# Editing a minibinder against a YceI-like protein

The target is a lipid/polyisoprenoid-binding YceI-like domain-containing protein from Acidobacteriota.

Target sequence: MNLAGTWNLEVATPFGKHPATLVFEGTGDALNGHITSRLGDAQLGDLSVSDDGFNASVSLDFQGKPYDAAIAGRVDDDQIDGTIKVKHPIAPTIKYTGTRASQ

Starting binder: GELLSPEEIVEEAYRKEKEVVKATGDPDRGAKAFAKRIGYVIIMGPMPEEIKRLAKKRLSKEKYRKLYDELKAKGDPNYAEFLKFLKELAEN

This is the structural model for those sequences.
Amino acid sequence: MNLAGTWNLEVATPFGKHPATLVFEGTGDALNGHITSRLGDAQLGDLSVSDDGFNASVSLDFQGKPYDAAIAGRVDDDQIDGTIKVKHPIAPTIKYTGTRASQ
Amino acid sequence: GELLSPEEIVEEAYRKEKEVVKATGDPDRGAKAFAKRIGYVIIMGPMPEEIKRLAKKRLSKEKYRKLYDELKAKGDPNYAEFLKFLKELAEN
């Protein structure tokens, strides 16, 4: 399974579907990730890679307040699907899907 | 990408309420699911006043009060924003 590169995501939020870009750069222990969107940019923390996907943390900023979230994904070739879970007691699990972008 | 209007956001929360009622047989659990989804949208998103107005029409003030009382009794400070939402709808 190869995470590196750019992934074009569609994030299914309670407000509707929104595009985002997930980028993984580097190799091995230096692999890092970040997300960009109309709502802003965020770096992934605590990135853990498994046989078929990843788990990480991210800090999201809504209306000037930071919210921690867990992001997870499963990769199958050029397809990705996963979840974002804001660490808030009433937050729903947010689903996303995506495809690897061409370079 | 699809963007939801305030009306569609509230209708989707209502669909989730019906799913919970069907799965559990419990209208109070359904109402809680509706309120949680709307509360999240209001806390995290834009246009909270229009969504609040529509949400007031879907559950009675008494339902919002009941949920408020139930959650306040738990004493979990992580619910503070949601409790503020519930209290506002219960009182207005």

All structures and binding outcomes here are computed rather than measured.

## P46I

Binder loop residue P46 rests against target F15. Is it true that P46I binds more poorly than the starting design?

No, it is predicted to bind more strongly, and it becomes the baseline, the design that edits are made on and compared with. Isoleucine reaches both target F15 and F62, probably covering this aromatic patch better than proline.

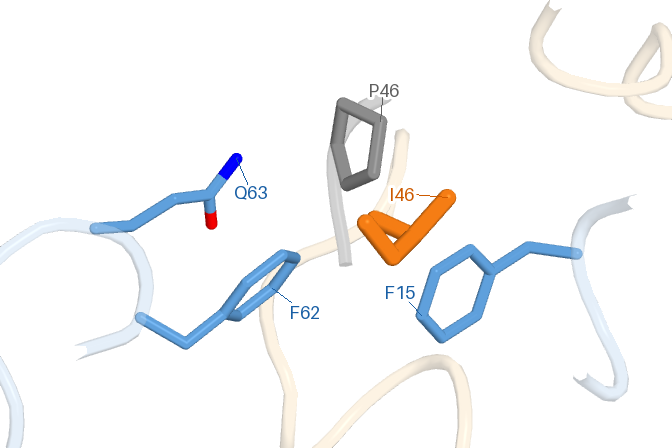
P46I, with the old side chain gray, the new one orange, and target F15, F62 and Q63 blue. Dashes in these pictures mark polar contacts in a single prediction; the discussion ignores those that don't recur across predictions.

## I9H

I9, in the binder's first helix, also touches target F15. What would you expect I9H to do to binding?

Probably weaken it greatly, so I9 stays. The variant cannot be placed reliably on the target, but polar histidine may be a poor substitute at a hydrophobic contact.

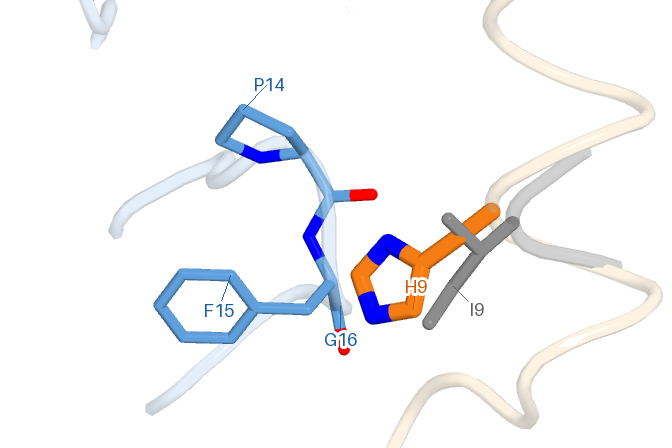
I9H overlaid on the baseline's pose, near target P14, F15 and G16.

## M44Y

Assume M44Y replaces the methionine in binder helix 2 that lies against target F62 and Y67. Is binding predicted to drop?

Yes, sharply, and M44 is kept. No dependable pose emerges; a rigid ring may not fit where flexible methionine does.

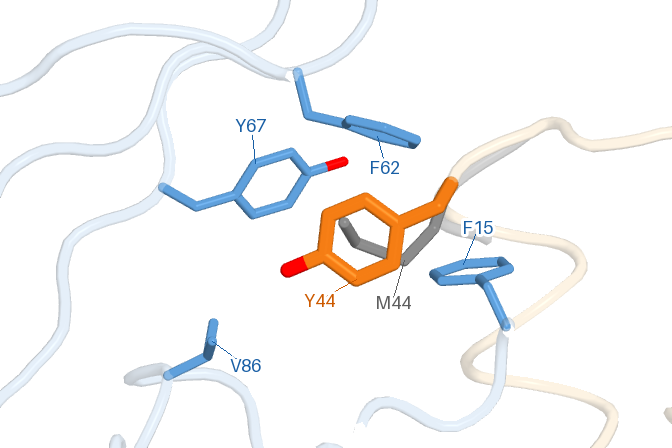
M44Y beside target F15, F62, Y67 and V86.

## E2S, Y40F and I46K

Binder E2 grazes target F15 through H18, Y40 sits against target P14, I90, A91 and P92, and I46 covers target F15 and F62. Do E2S, Y40F and I46K together improve binding?

No, predicted binding is on a par, and the baseline stands. S2 forms a backbone hydrogen bond with target K17, F40 keeps tyrosine's partners, and K46 leaves the aromatic patch for target Q63. Gains and losses may cancel.

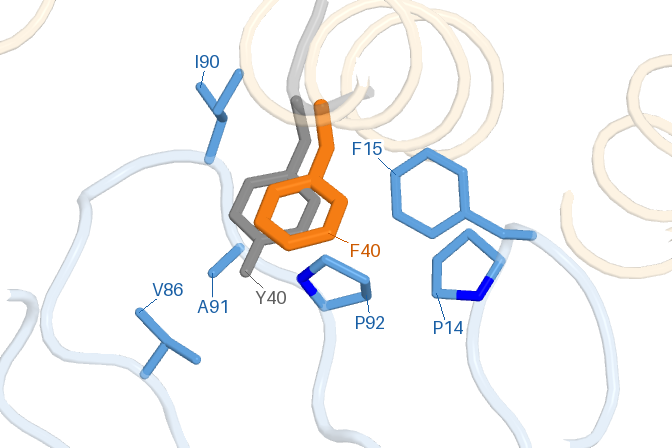
Y40F among target P14, F15, I90, A91 and P92.

## G1V, Y40I and G45Q

Binder G1 brushes target K17 through P19, G45 brushes target Q63, and Y40 spans target P14 and I90 through P92. Does the G1V, Y40I and G45Q variant bind more poorly?

Yes, by prediction, so it is set aside. V1 settles on target H18 and P19, Q45 finds no lasting partner, and I40 retains only target I90. Losing the ring is a plausible cause, though this step does not isolate it.

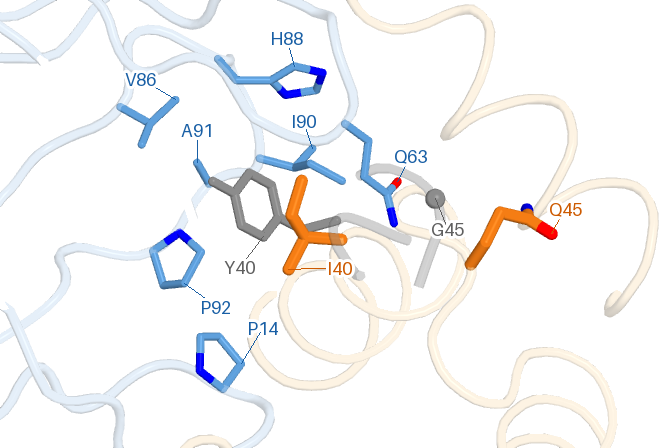
Y40I and G45Q with target P14, Q63, I90 and P92.

## V41L, I46P and N78E

Binder V41 skims target P14, I46 meets target F15 and F62, and N78 meets target P89. What should V41L, I46P and N78E do to binding?

They are expected to weaken it greatly, and none is kept. The pose is uncertain. I46P undoes the earlier gain, but the other edits may contribute.

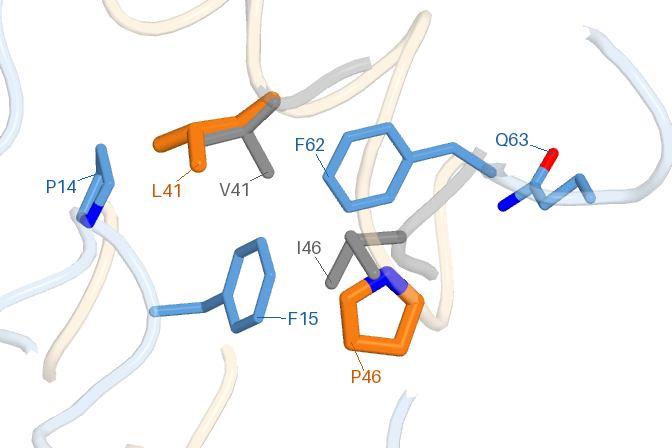
I46P and V41L near target P14, F15, F62 and Q63.

## F82I

Suppose F82I replaces the ring in binder helix 5 that presses on target I90. Does predicted binding fall?

Yes, steeply, so F82 stays. Isoleucine still touches target I90, so the contacts alone do not explain the loss.

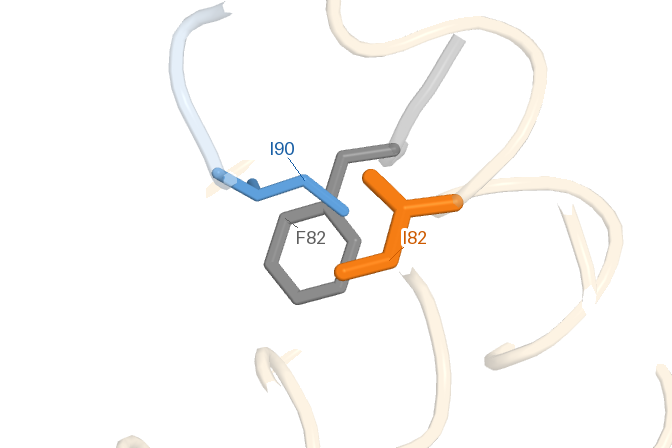
F82I beside target I90.

## L4Q, I9L and F82Y

Binder L4 lies on target F15 and G16, with a backbone hydrogen bond to the former; I9 touches target F15, and F82 target I90. Is binding better with L4Q, I9L and F82Y?

No, it is predicted to be far weaker, and the baseline holds. All three retain their partners, and Q4 adds a hydrogen bond to target G16's backbone, although binder N78 loses target P89. These contacts reveal no clear culprit.

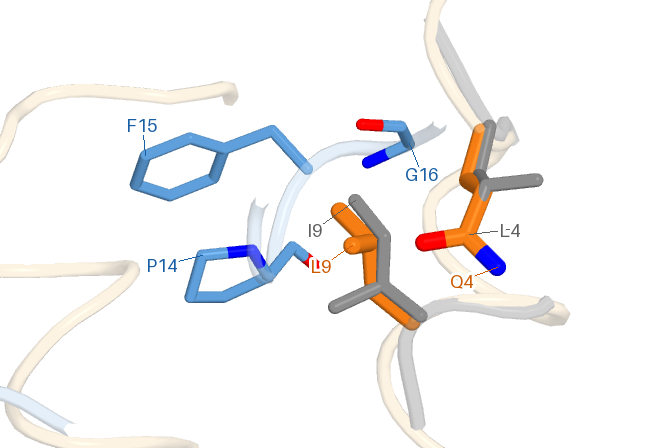
L4Q and I9L near target P14, F15 and G16.

## F82M

F82M puts a flexible chain where the binder's ring meets target I90. Is it true that this binds more poorly?

Yes, far more poorly in the prediction, and it is discarded. There is no trustworthy pose, but hydrophobicity alone seems insufficient here.

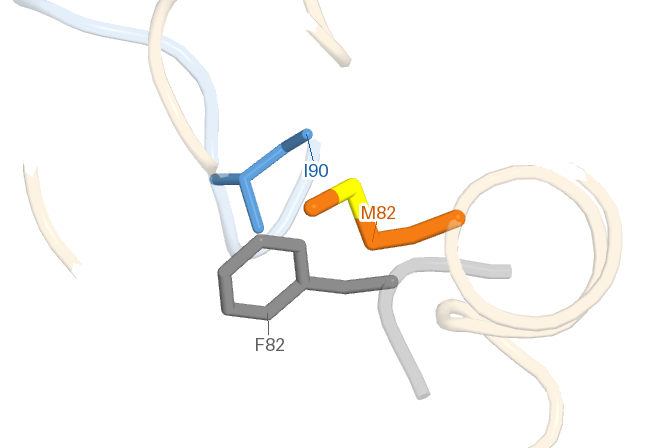
F82M beside target I90.

## F82N

What would you expect from F82N, which makes the same neighbor of target I90 small and polar?

Probably much weaker binding, so F82 remains. The pose is again unresolved. Taken together, the edits here suggest that phenylalanine's particular shape matters, perhaps also for the binder's own fold.

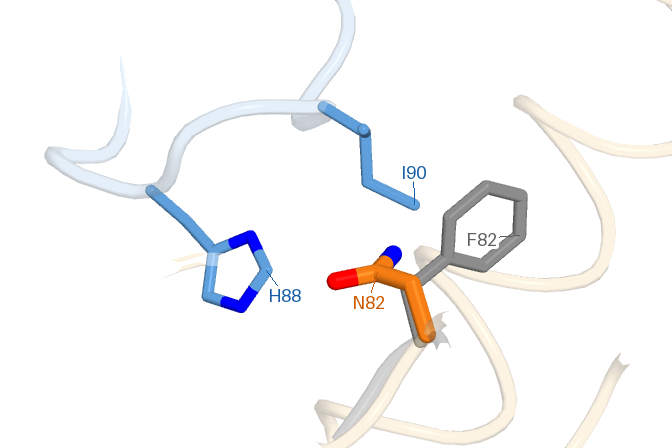
F82N near target H88 and I90.

## E2K, Y40I and L59Y

Binder E2 grazes target F15 through H18, Y40 spans target P14 and I90 through P92, and L59 has no stable target partner. With E2K, Y40I and L59Y, is binding predicted to drop?

Yes, and none is carried forward. K2 and Y59 gain no contacts, while I40 picks up target H88 but loses P14 and P92. Suspicion again falls on Y40I, without proof.

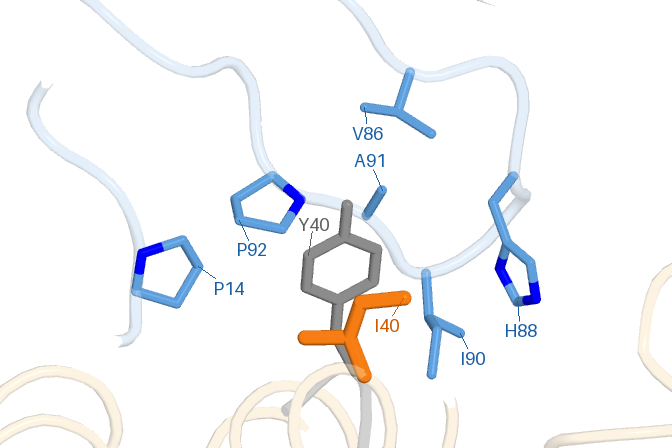
Y40I among target P14, H88, I90, A91 and P92.

## K36E

K36, in binder helix 2, leans on target I90. Does K36E improve binding?

No, computed binding is comparable, and K36 stays. Glutamate keeps the contact, suggesting that the sign of the charge matters little.

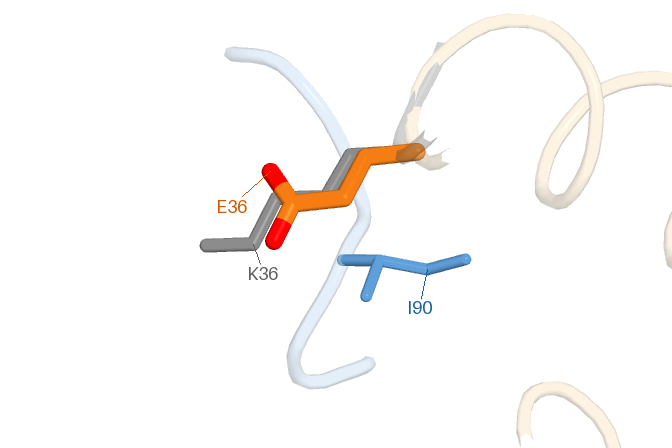
K36E beside target I90.

## E81R

E81, in binder helix 5, hydrogen-bonds to target H88. Is E81R a poorer binder than the baseline?

Yes, it is predicted to be, and E81 remains. Arginine loses that bond and brings positive charge near target K65, which probably repels it.

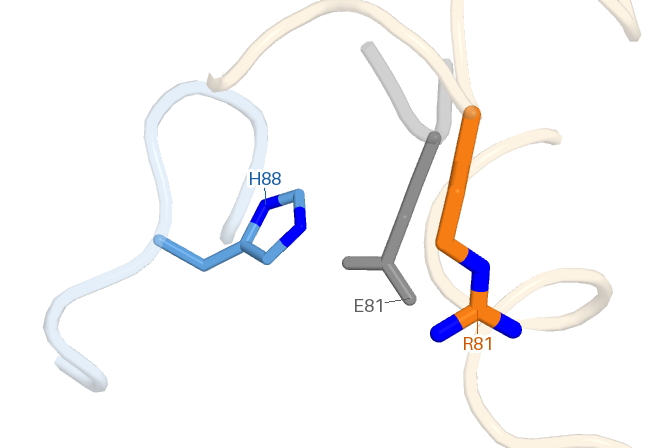
E81R beside target H88.

## Y79H

Binder loop residue Y79 covers target P89 and I90. What is Y79H likely to do to binding?

It is expected to weaken it, so Y79 stays. Histidine touches only target P89; the smaller, more polar ring seems to cover this hydrophobic loop less well.

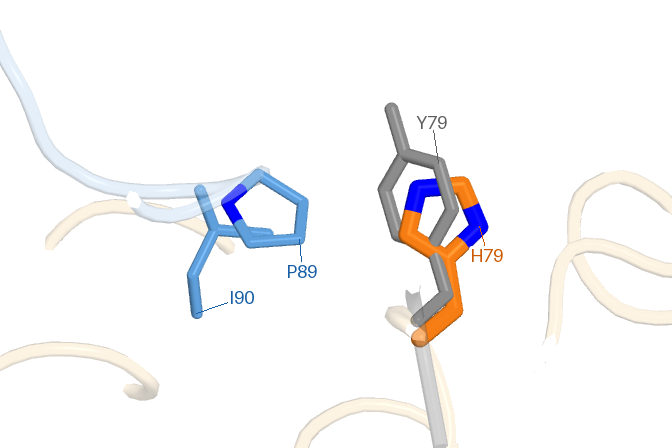
Y79H near target P89 and I90.

## K36I

Assume K36I replaces the binder lysine lying against target I90. Does predicted binding decline?

Yes, and the edit is dropped. I36 still meets target I90, and binder I43 joins it, so lost contact is no explanation. Since glutamate is tolerated, the site may prefer a flexible, polar-tipped chain to a β-branched one.

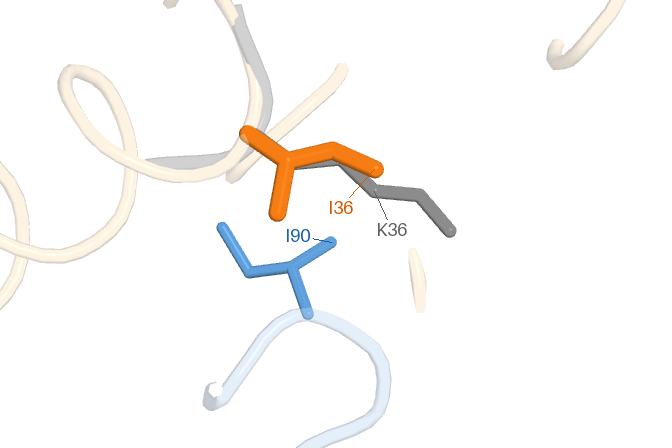
K36I beside target I90.

## L3V

L3, in the binder's N-terminal loop, rests on target F15. Does L3V bind better?

No, predicted binding is level, and the baseline is unchanged. Valine only brushes target F15 and H18, suggesting that leucine's contact contributes little.

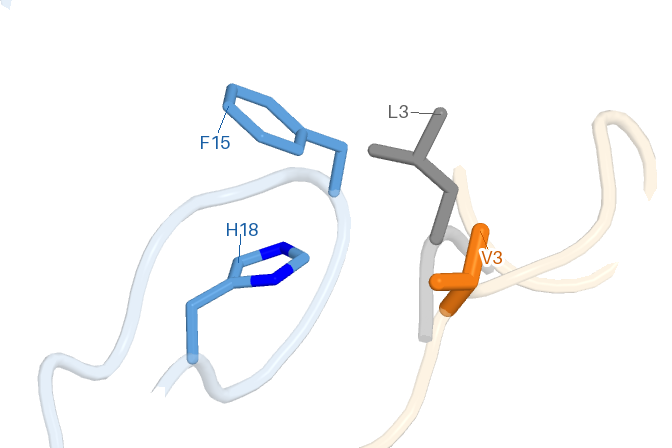
L3V near target F15 and H18.

## Y40F

Y40F alone removes the hydroxyl from the binder ring facing target P14, I90, A91 and P92. Is it true that binding suffers?

No, it is predicted to strengthen, and this becomes the baseline. F40 contacts target V86 and I90 through P92, while binder V41 takes up target P14. A nonpolar ring probably suits these hydrophobic surroundings. E2S or I46K may have masked the benefit earlier.

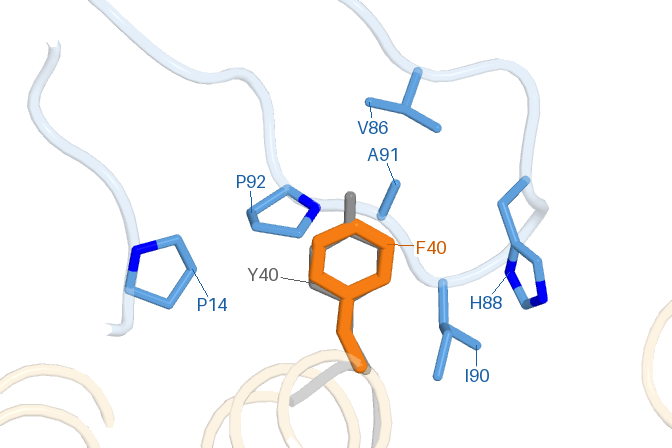
Y40F among target P14, V86, I90, A91 and P92.

## R37K

R37, in binder helix 2, lies against target P14. What would you expect R37K to do?

Probably weaken binding, so R37 is kept. Lysine makes no lasting target contact, binder V41 loses target P14, and F40 loses target V86. With charge unchanged, arginine's reach and flat end are the likely difference.

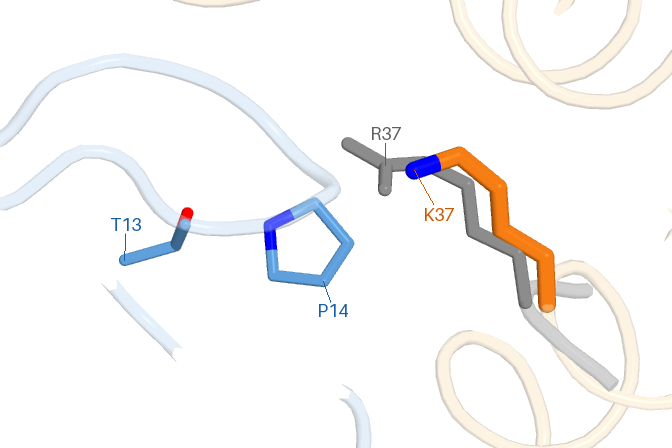
R37K near target T13 and P14.

## L3Y, K32L and I43D

Binder L3 touches target F15, K32 has no stable target partner, and I43 skims target K65, Y67, H88 and I90. If L3Y, K32L and I43D are introduced, is binding predicted to drop?

No, it is predicted to rise greatly, and all three are kept. D43 forms a salt bridge and a backbone hydrogen bond with target K65, plus a hydrogen bond to target H88. Y3 spans target F15 and H18, F40 gains target H88, and L32 remains without a target partner. Aspartate's polar pairing is an attractive explanation, but no edit is tested alone.

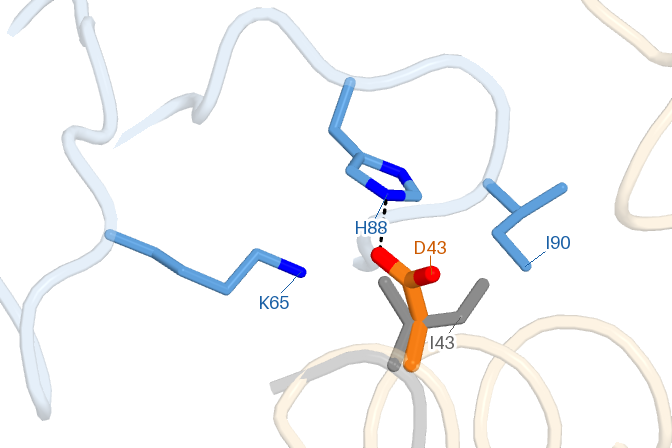
I43D near target K65, H88 and I90.

## P46I, Y40F, L3Y, K32L and I43D together

The best design carries these five edits and is predicted to bind far better than the start, with a confidently modelled interface.

Final binder: GEYLSPEEIVEEAYRKEKEVVKATGDPDRGALAFAKRIGFVIDMGIMPEEIKRLAKKRLSKEKYRKLYDELKAKGDPNYAEFLKFLKELAEN

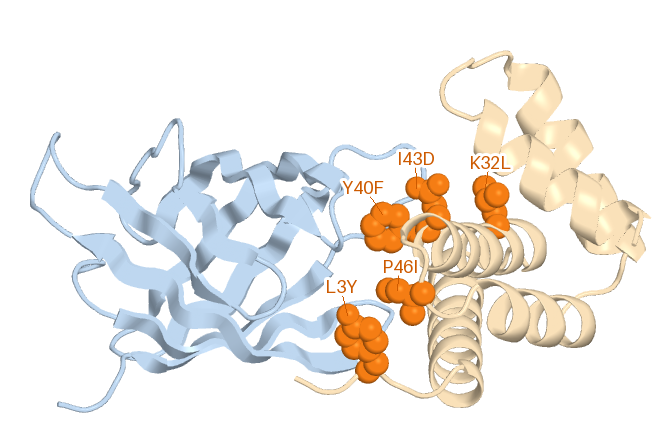
The final complex, with the target pale blue, the binder pale orange and the changed side chains as orange spheres.

What does this target want from a binder?

The predictions favor hydrophobic cover around two target loops. At target P14 and F15, binder Y3, L4, I9, R37 and V41 supply the packing, and L4 adds a backbone hydrogen bond. Flexible M44 and branched I46 extend that cover from target F15 to F62. At target P89 through P92, the favored binder residues are aromatic: phenylalanine at 40 and 82, and tyrosine at 79.

Near target K65 and H88, the predictions favor acidic side chains, with direct support for binder E81 and support only in combination for D43. Binder position 36 accepts lysine or glutamate.

They disfavor replacing binder F82, swapping R37 for lysine, and placing histidine at 9 or 79, isoleucine at 36, tyrosine at 44 or arginine at 81. Isoleucine at 40 is probably also best avoided.